The surface this binder covers is a mostly hydrophobic strand and the helices beside it, part of a BREX system ATP-binding domain-containing protein from Klebsiella pneumoniae. The 71-residue minibinder lays a strand along each edge of that target strand, pairing backbone with backbone.

Target: RRIHSSGGQARNLYSELMKNMSTRNKPDGNALLSVVERFVTEARKEADTDGSEVSSVIHKRLAALSDMVGGYDFAKVIDAFWRGHEQDNETLKSNAIRWLRGEYTTKTDARHDLDVRTIISDASFYDSLKLMSLFVRQAGYAVLLVSLDE

Starting binder: MIYEFTLKGRRAEIYEDEETGEPIFPAVRARSKEDARRIAEEAQEEGPESSPPVILRIPEEALDALLEEEE

The predicted pose of the binder on its target:
């Protein structure tokens, strides 16, 4: 069966992978928030050291993603997460994480909530997973895929 | 391109981005749900703190589809 024959199937698969993402501290899944928090914490430390804006450091660290399919908006969403943290805006933080999980189904909602033009399902499953994998590495993790036939 | 190595007696693969030559996905194929759980636990226990592991569990057919798109 083709995993990529329908945008709905590819987006659902991507979303399930993001929900099941696990780390040492979250072995049962739901680790995406922790990964984003680690990235932002390191960007904030660098900004404090340099006397620069945190948003500028975020975009600098994610510059390599900008040339990838969806990478520009990905970086904007990470910055939106930071702005939500800075403003104590839990809705903005939650919306950023929802976007990263592929939970947005319309560009209109993503533009309204996050000021981005694209959603995860605009890209192929390969491109979306590649983008997330590189982000996870930028956050200081090592990625491992574990496959199972079911 | 795929590089193979042994991880606790298991064959593991490192998947390179054809365009950049950079490794993107180390992957291990589990033989069962119990095997997948053990692989994840071992990686999480043994991974270095400087680069701790993130585990992504993926259906084998989705992994195969990724390999077909990397040309």
């Amino acid at each position: 069966r083709r995993i990529h024959s329908s945008g709905g199937q590819a987006r659902n698969l991507y979303s399930e992978l993001m929900k099941n993402m696990s780390t040492r501290n979250k072995p049962d899944g739901n680790a995406l928030l922790s990964v984003v928090e680690r990235f932002v914490t390191e960007a904030r430390k660098e900004a404090d050291t340099d006397g620069s804006e945190v948003s500028s450091v975020i975009h600098k660290r994610l510059a390599a993603l900008s040339d990838m399919v969806g990478g520009y908006d990905f970086a904007k969403v990470i910055d939106a997460f930071w702005r939500g943290h800075e403003q104590d805006n839990e809705t903005l933080k939650s919306n950023a994480i929802r976007w990263l999980r592929g939970e947005y189904t319309t560009k209109t909602d993503a533009r309204h909530d996050l000021d981005v033009r694209t959603i995860i399902s605009d890209a192929s499953f390969y491109d979306s997973l590649k983008l997330m994998s590189l982000f996870v590495r930028q956050a200081g993790y090592a990625v491992l895929l574990v496959s199972l036939d079911e | 391109m795929i590089y193979e190595f042994t991880l606790k007696g298991r064959r593991a693969e490192i998947y390179e981005d054809e365009e950049t030559g950079e490794p993107i996905f180390p992957a291990v194929r589990a033989r069962s749900k119990e095997d997948a759980r053990r692989i994840a636990e071992e990686a999480q226990e043994e991974g270095p703190e400087s680069s701790p592991p993130v585990i992504l569990r993926i259906p084998e057919e989705a992994l195969d589809a990724l390999l077909e798109e990397e040309e």

Every structure and outcome here is computed, with no experimental confirmation. Each design is compared with the parent sequence, the best so far, and its substitutions carry forward only if it improves on that parent.

The first design combines A30→Q and E69→Q. Binder A30 pairs with the backbone of target S147, while E69 hydrogen-bonds to target H4 and leans on Y126. The model says these substitutions greatly weaken the interface. No reliable pose emerges; glutamine may crowd the strand pairing, but either change could be responsible.

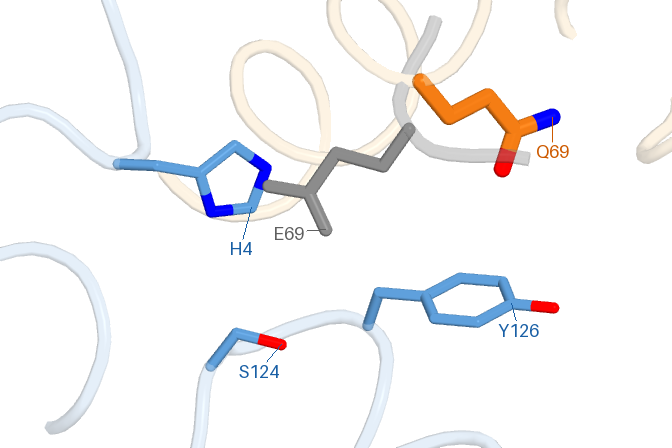
E69→Q overlaid on the parent's pose, with the old side chain gray, the new one orange, and target H4, S124 and Y126 blue. Throughout, dashed lines are the polar contacts of just the one model drawn; the text counts only contacts that most of the models share.

Next come V28→A, Q44→N and I58→L. Binder V28 and I58 pair with the target strand, I58 also touches target L17 and F125, and Q44 hydrogen-bonds to target S22. The trio makes predicted binding much weaker. The binder cannot be placed with confidence, so no contacts explain the loss.

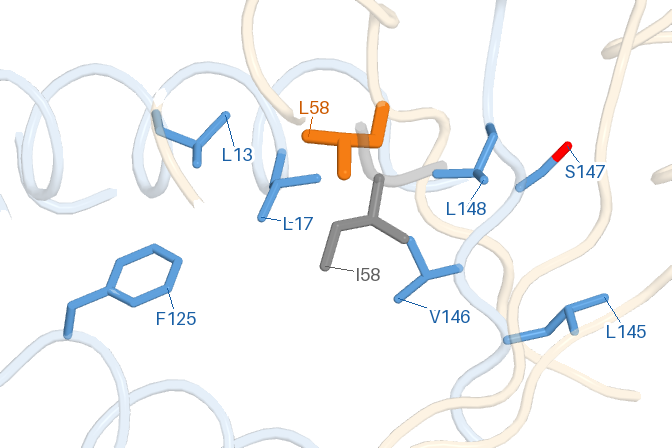
I58→L with target L13, L17, F125 and L145 through L148.

I55→T, L63→S and L66→G change residues that rest on target L144, S147 and the F125/Y126 pair, respectively. My read of the prediction: probably a large loss in affinity. There is no trustworthy pose. Removing so much hydrophobic surface could do that, and glycine may also loosen the binder's second helix.

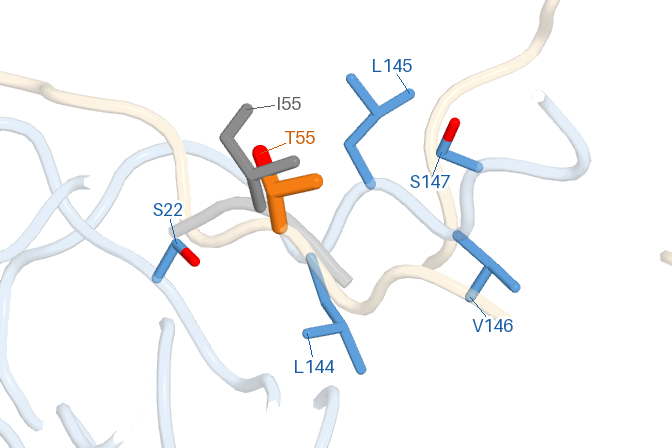
I55→T with target S22 and L144 through S147.

Now take P26→F, V28→A and S51→L. Binder P26 and V28 both pair with target L145, and loop residue S51 grazes target G140 through A142. As a result of these substitutions, predicted affinity is gained, and this becomes the parent sequence. Binder F26 adds a backbone hydrogen bond to target V143, plausibly because it has the amide hydrogen that proline lacks. A28 keeps its pairing and L51 settles onto the patch serine grazed, although binder D17 loses its salt bridge to target K130. No substitution can take sole credit.

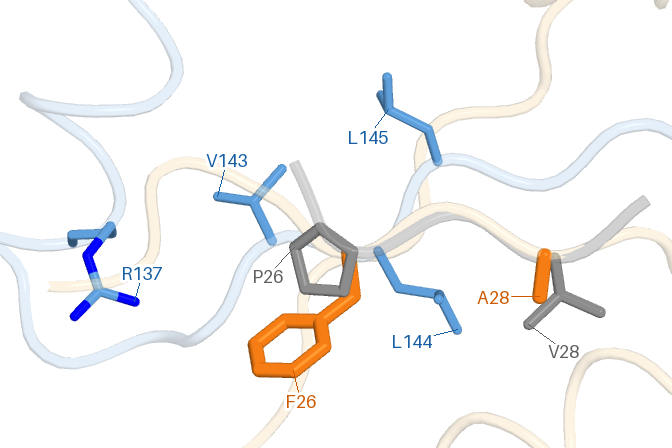
V28→A and P26→F with target R137 and V143 through L145.

F26→M, P53→F and A62→V follow. Binder F26 pairs with the target strand, P53 skims target A142, and A62 touches target L13. The changes presumably make a superior binder, going by the model, and all enter the parent sequence. M26 now reaches target L144, F53 covers target A142 through L144, and V62 adds target F125. The D17 salt bridge also returns. Fuller hydrophobic packing is a likely explanation.

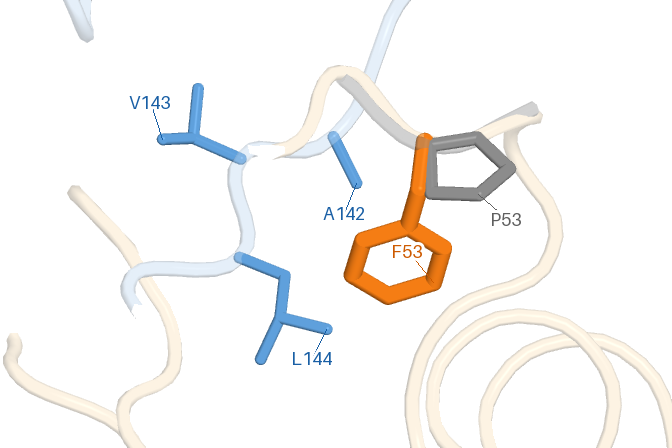
P53→F with target A142, V143 and L144.

F25→Y and R57→V alter strand residues, the first lying against target V143 and L145, the second against target L148. Edited this way, the binder is expected to bind less strongly. Y25 trades target V143 for S133, and V57 loses target L148. A hydroxyl may suit that greasy site poorly, or valine may simply be too short.

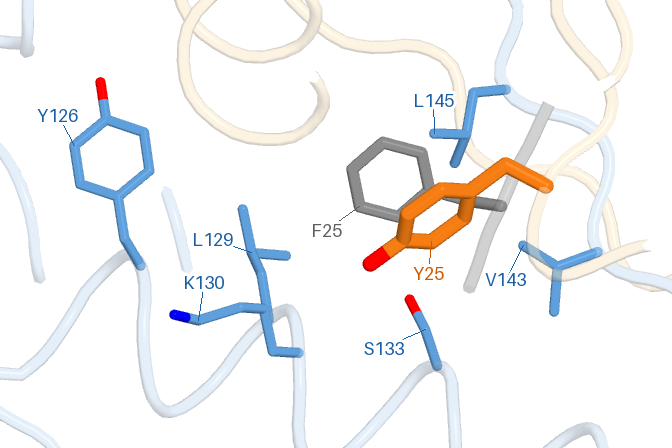
F25→Y with target Y126, L129, K130, S133, V143 and L145.

I39→V and A43→I, in the binder's first helix, come with I58→L. The helix residues hardly meet the target, while I58 touches target L17 and L145. The model says the interface weakens sharply. I43 reaches target L144 and L58 keeps its neighbors, but contacts with target K130 and R137 disappear, perhaps because the binder sits differently.

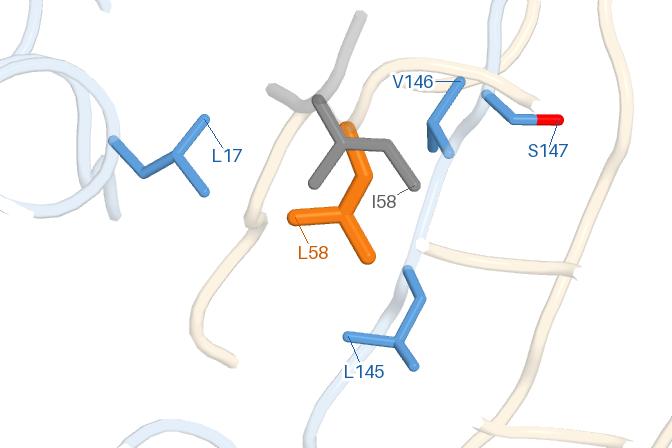
I58→L with target L17 and L145 through S147.

Consider P23→N, F53→M and L63→I. Binder P23 holds target R137, F53 spans target A142 through L144, and L63 touches target S147. These make computed binding far weaker. N23 keeps its hold, M53 loses target V143, and I63 adds target L145. Such small changes don't explain the size of the drop.

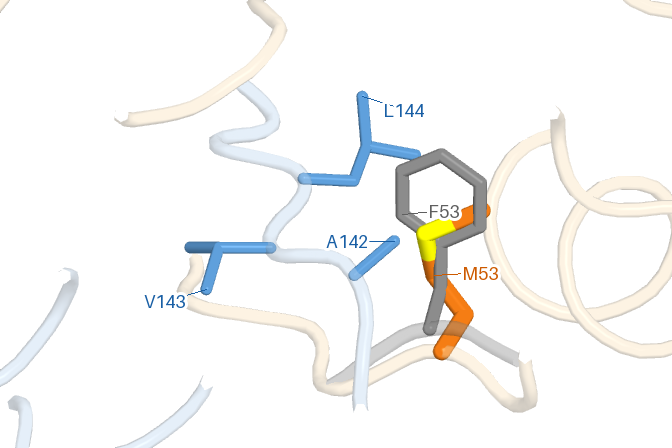
F53→M with target A142, V143 and L144.

Another design carries I24→N, P52→A and L66→I. Binder I24 rests on target K130, P52 sits against target Y141, and L66 brushes target L145. My reading of the model is a probable steep loss in affinity. The pose shifts: N24 and A52 gain backbone bonds and I66 meets target Y126 and L129, but binder L51 leaves target G140 and Y141. Proline's rigidity may have kept that binder loop in place.

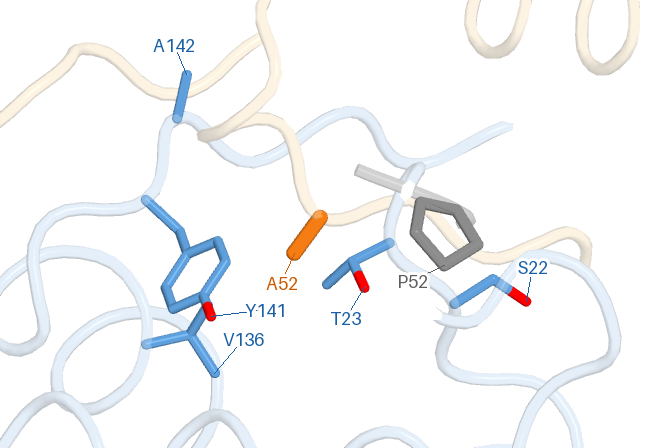
P52→A, with the old binder overlaid on the new pose, near target S22, V136, Y141 and A142.

Then come F25→M, V54→Y and E60→Y. Binder F25 touches target V143 and L145, V54 nestles among target M21, V136 and Y141, and E60 grazes target S147. As a result, much predicted affinity is lost. No dependable pose remains, possibly because tyrosine overfills the space valine occupied.

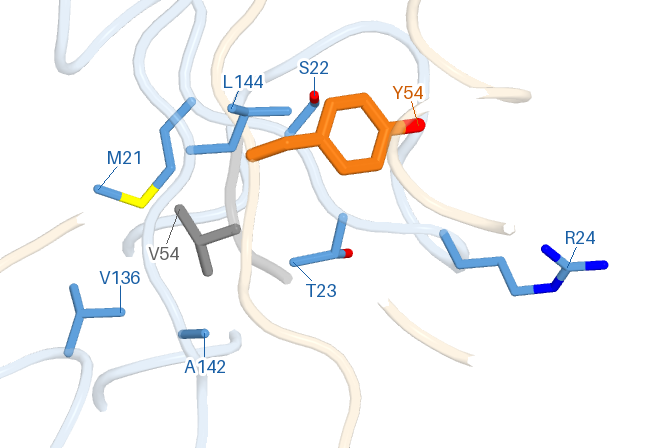
V54→Y overlaid on the parent's pose, near target M21, V136, A142 and L144.

M26→F and F53→I replace side chains that both lie on target L144. The predicted result is about on par with the parent sequence, which stays. F26 loses that contact and I53 only skims the surface, but position 26 keeps its backbone bonds, which may matter more.

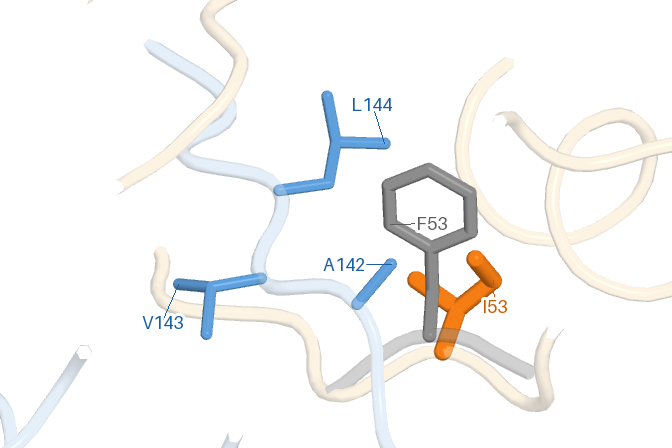
F53→I with target A142, V143 and L144.

Pairing M26→F with I58→L changes the methionine on target L144 and the isoleucine on target L17 and L145. This binder is predicted to bind less strongly. Both new residues keep those contacts and add others, while binder I24 and F53 lose some packing. The cause is unclear, though β-branched isoleucine generally suits a strand better than leucine.

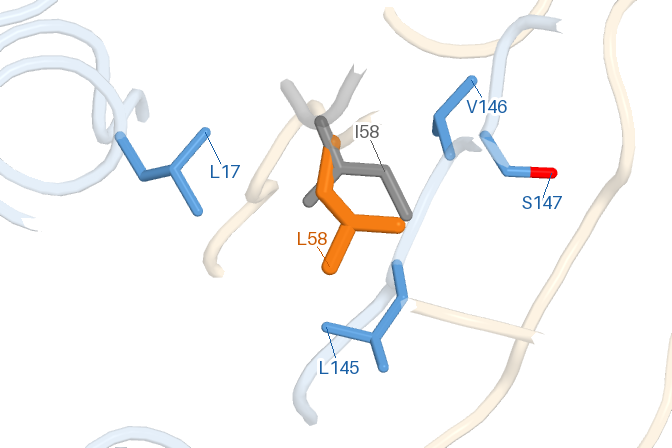
I58→L with target L17, L145, V146 and S147.

Next are F25→Q, R31→D and L56→V. Binder F25 lies on target V143 and L145, R31 brushes target D149, and L56 touches target M21 and L145. The model reports a much weaker interface. Q25 keeps its neighbors, V56 exchanges target L145 for L17, and contacts with target K130 and R137 are lost. A polar amide among hydrophobic residues may be costly, as may added negative charge near target D149.

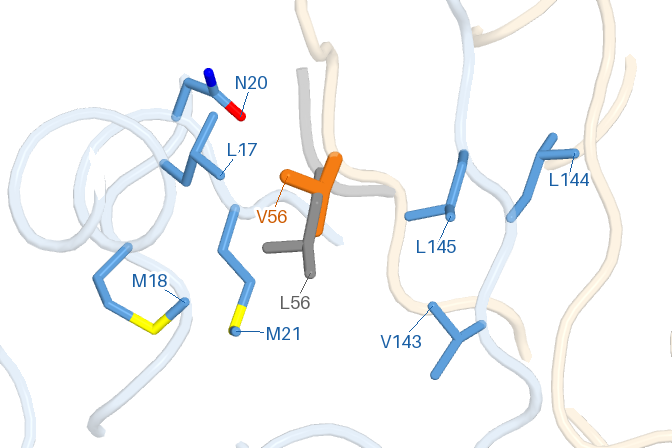
L56→V with target L17, M18, N20, M21 and V143 through L145.

P23→I, S32→K and A40→S change the proline holding target R137 and residues that graze target L148 and L144. Together they make modelled binding weaker. I23 retains proline's contacts and the others remain peripheral, so the interface offers little explanation.

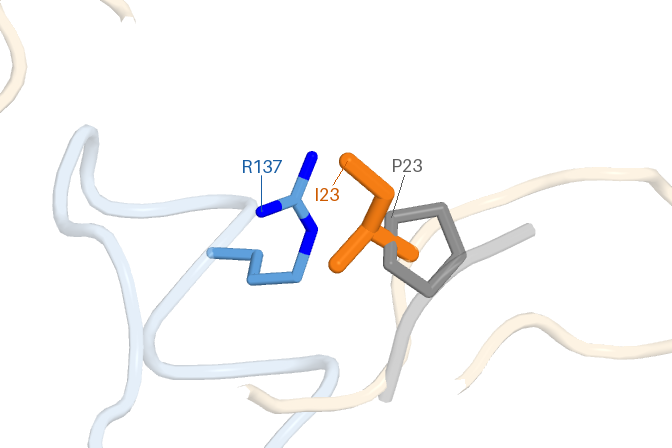
P23→I with target R137.

M26→F appears again, with D64→E. Binder M26 lies on target L144, while D64 has no lasting target contact. My read of the prediction: probably a loss in affinity. F26 touches target A142 and L144, and E64 stays clear. Binder E60 approaches target D149, but that repulsion also arose in the neutral M26→F, F53→I design, so it is a doubtful culprit.

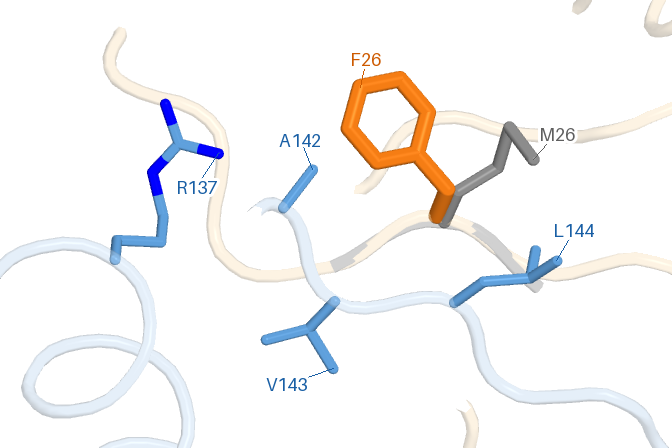
M26→F with target R137 and A142 through L144.

Y15→V and F53→I change a strand residue away from the interface and the ring covering target A142 through L144. Predicted affinity is gained, and both join the parent sequence. V15 stays clear of the target, I53 rests only on target A142, and binder E70 gains a hydrogen bond to target Y126. β-branched residues may steady the binder's strands, though neither substitution is tested alone.

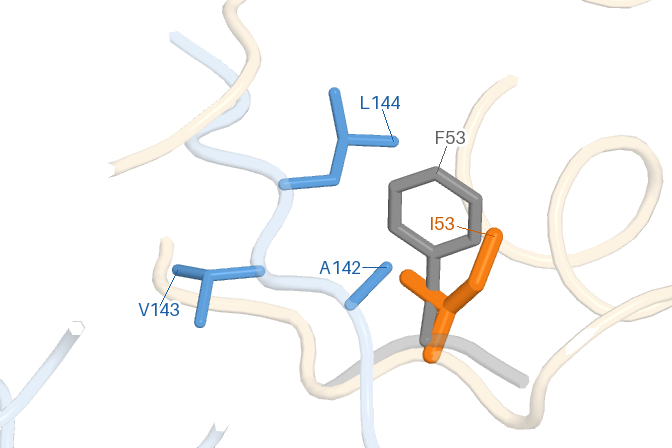
F53→I beside target A142 through L144.

Now consider R29→A, A30→E and E70→N. Binder R29 grazes target S147, A30 pairs with it, and E70 bonds to target Y126. In the model, this binder is presumably far inferior to the parent sequence, with no credible pose. It echoes A30→Q, hinting that position 30 needs to stay small, but both designs also remove a glutamate touching target Y126.

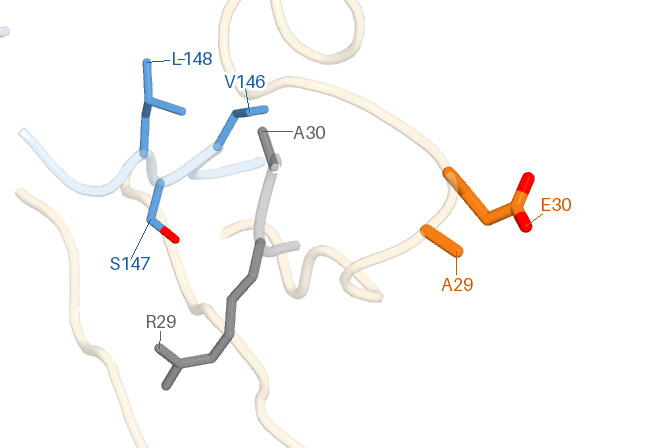
A30→E and R29→A overlaid on the parent's pose, with target V146, S147 and L148.

I24→Q and E46→W replace the isoleucine on target K130 and a loop glutamate salt-bridged to target R24. With these substitutions, the binder is expected to bind less strongly. W46 lies on target L144 instead, Q24 makes only glancing contact, and the D17 salt bridge goes too. Losing those charge pairs plausibly outweighs the new packing.

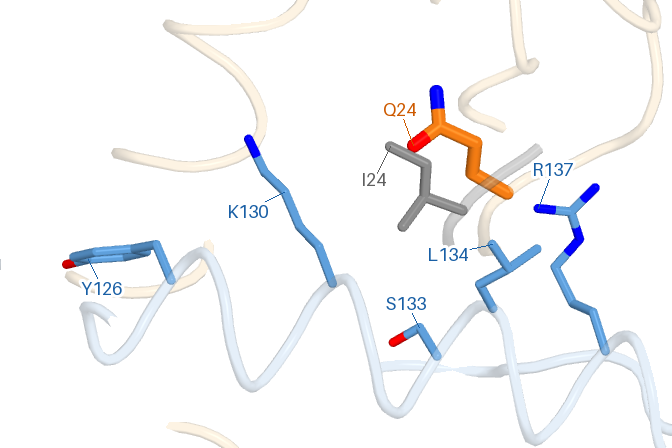
I24→Q with target Y126, K130, S133, L134 and R137.

The best design overall carries Y15→V, P26→M, V28→A, S51→L, P53→I and A62→V. Its interface is confidently modelled, and it is predicted to bind far better than the start.

Final binder: MIYEFTLKGRRAEIVEDEETGEPIFMAARARSKEDARRIAEEAQEEGPESLPIVILRIPEEVLDALLEEEE

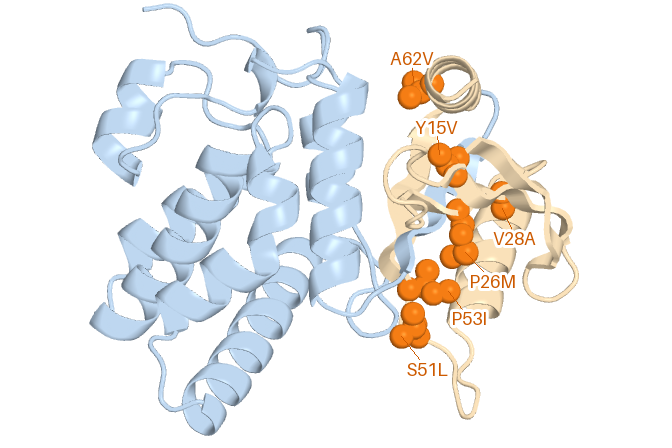
The final complex, with the target pale blue, the binder pale orange, and side chains that differ from the start as orange spheres.

The predictions favor a binder that pairs with both edges of target A142 through L148, using positions 26, 28 and 30 on one side and 52, 54, 56, 58 and 60 on the other. Because substitutions came in groups, individual preferences are inferences. They point to a free backbone amide at 26, as with methionine, alanine at 28 and 30, and proline at 52. Hydrophobic binder residues F25, V54, L56, I58, V62 and L66 cover the target strand and neighboring helices, while D17, E46 and E70 meet target K130, R24 and Y126. The predictions disfavor bulk at binder positions 30 and 54, leucine at 58, polar replacements at 24 and 25, and stripping hydrophobic side chains from the second helix.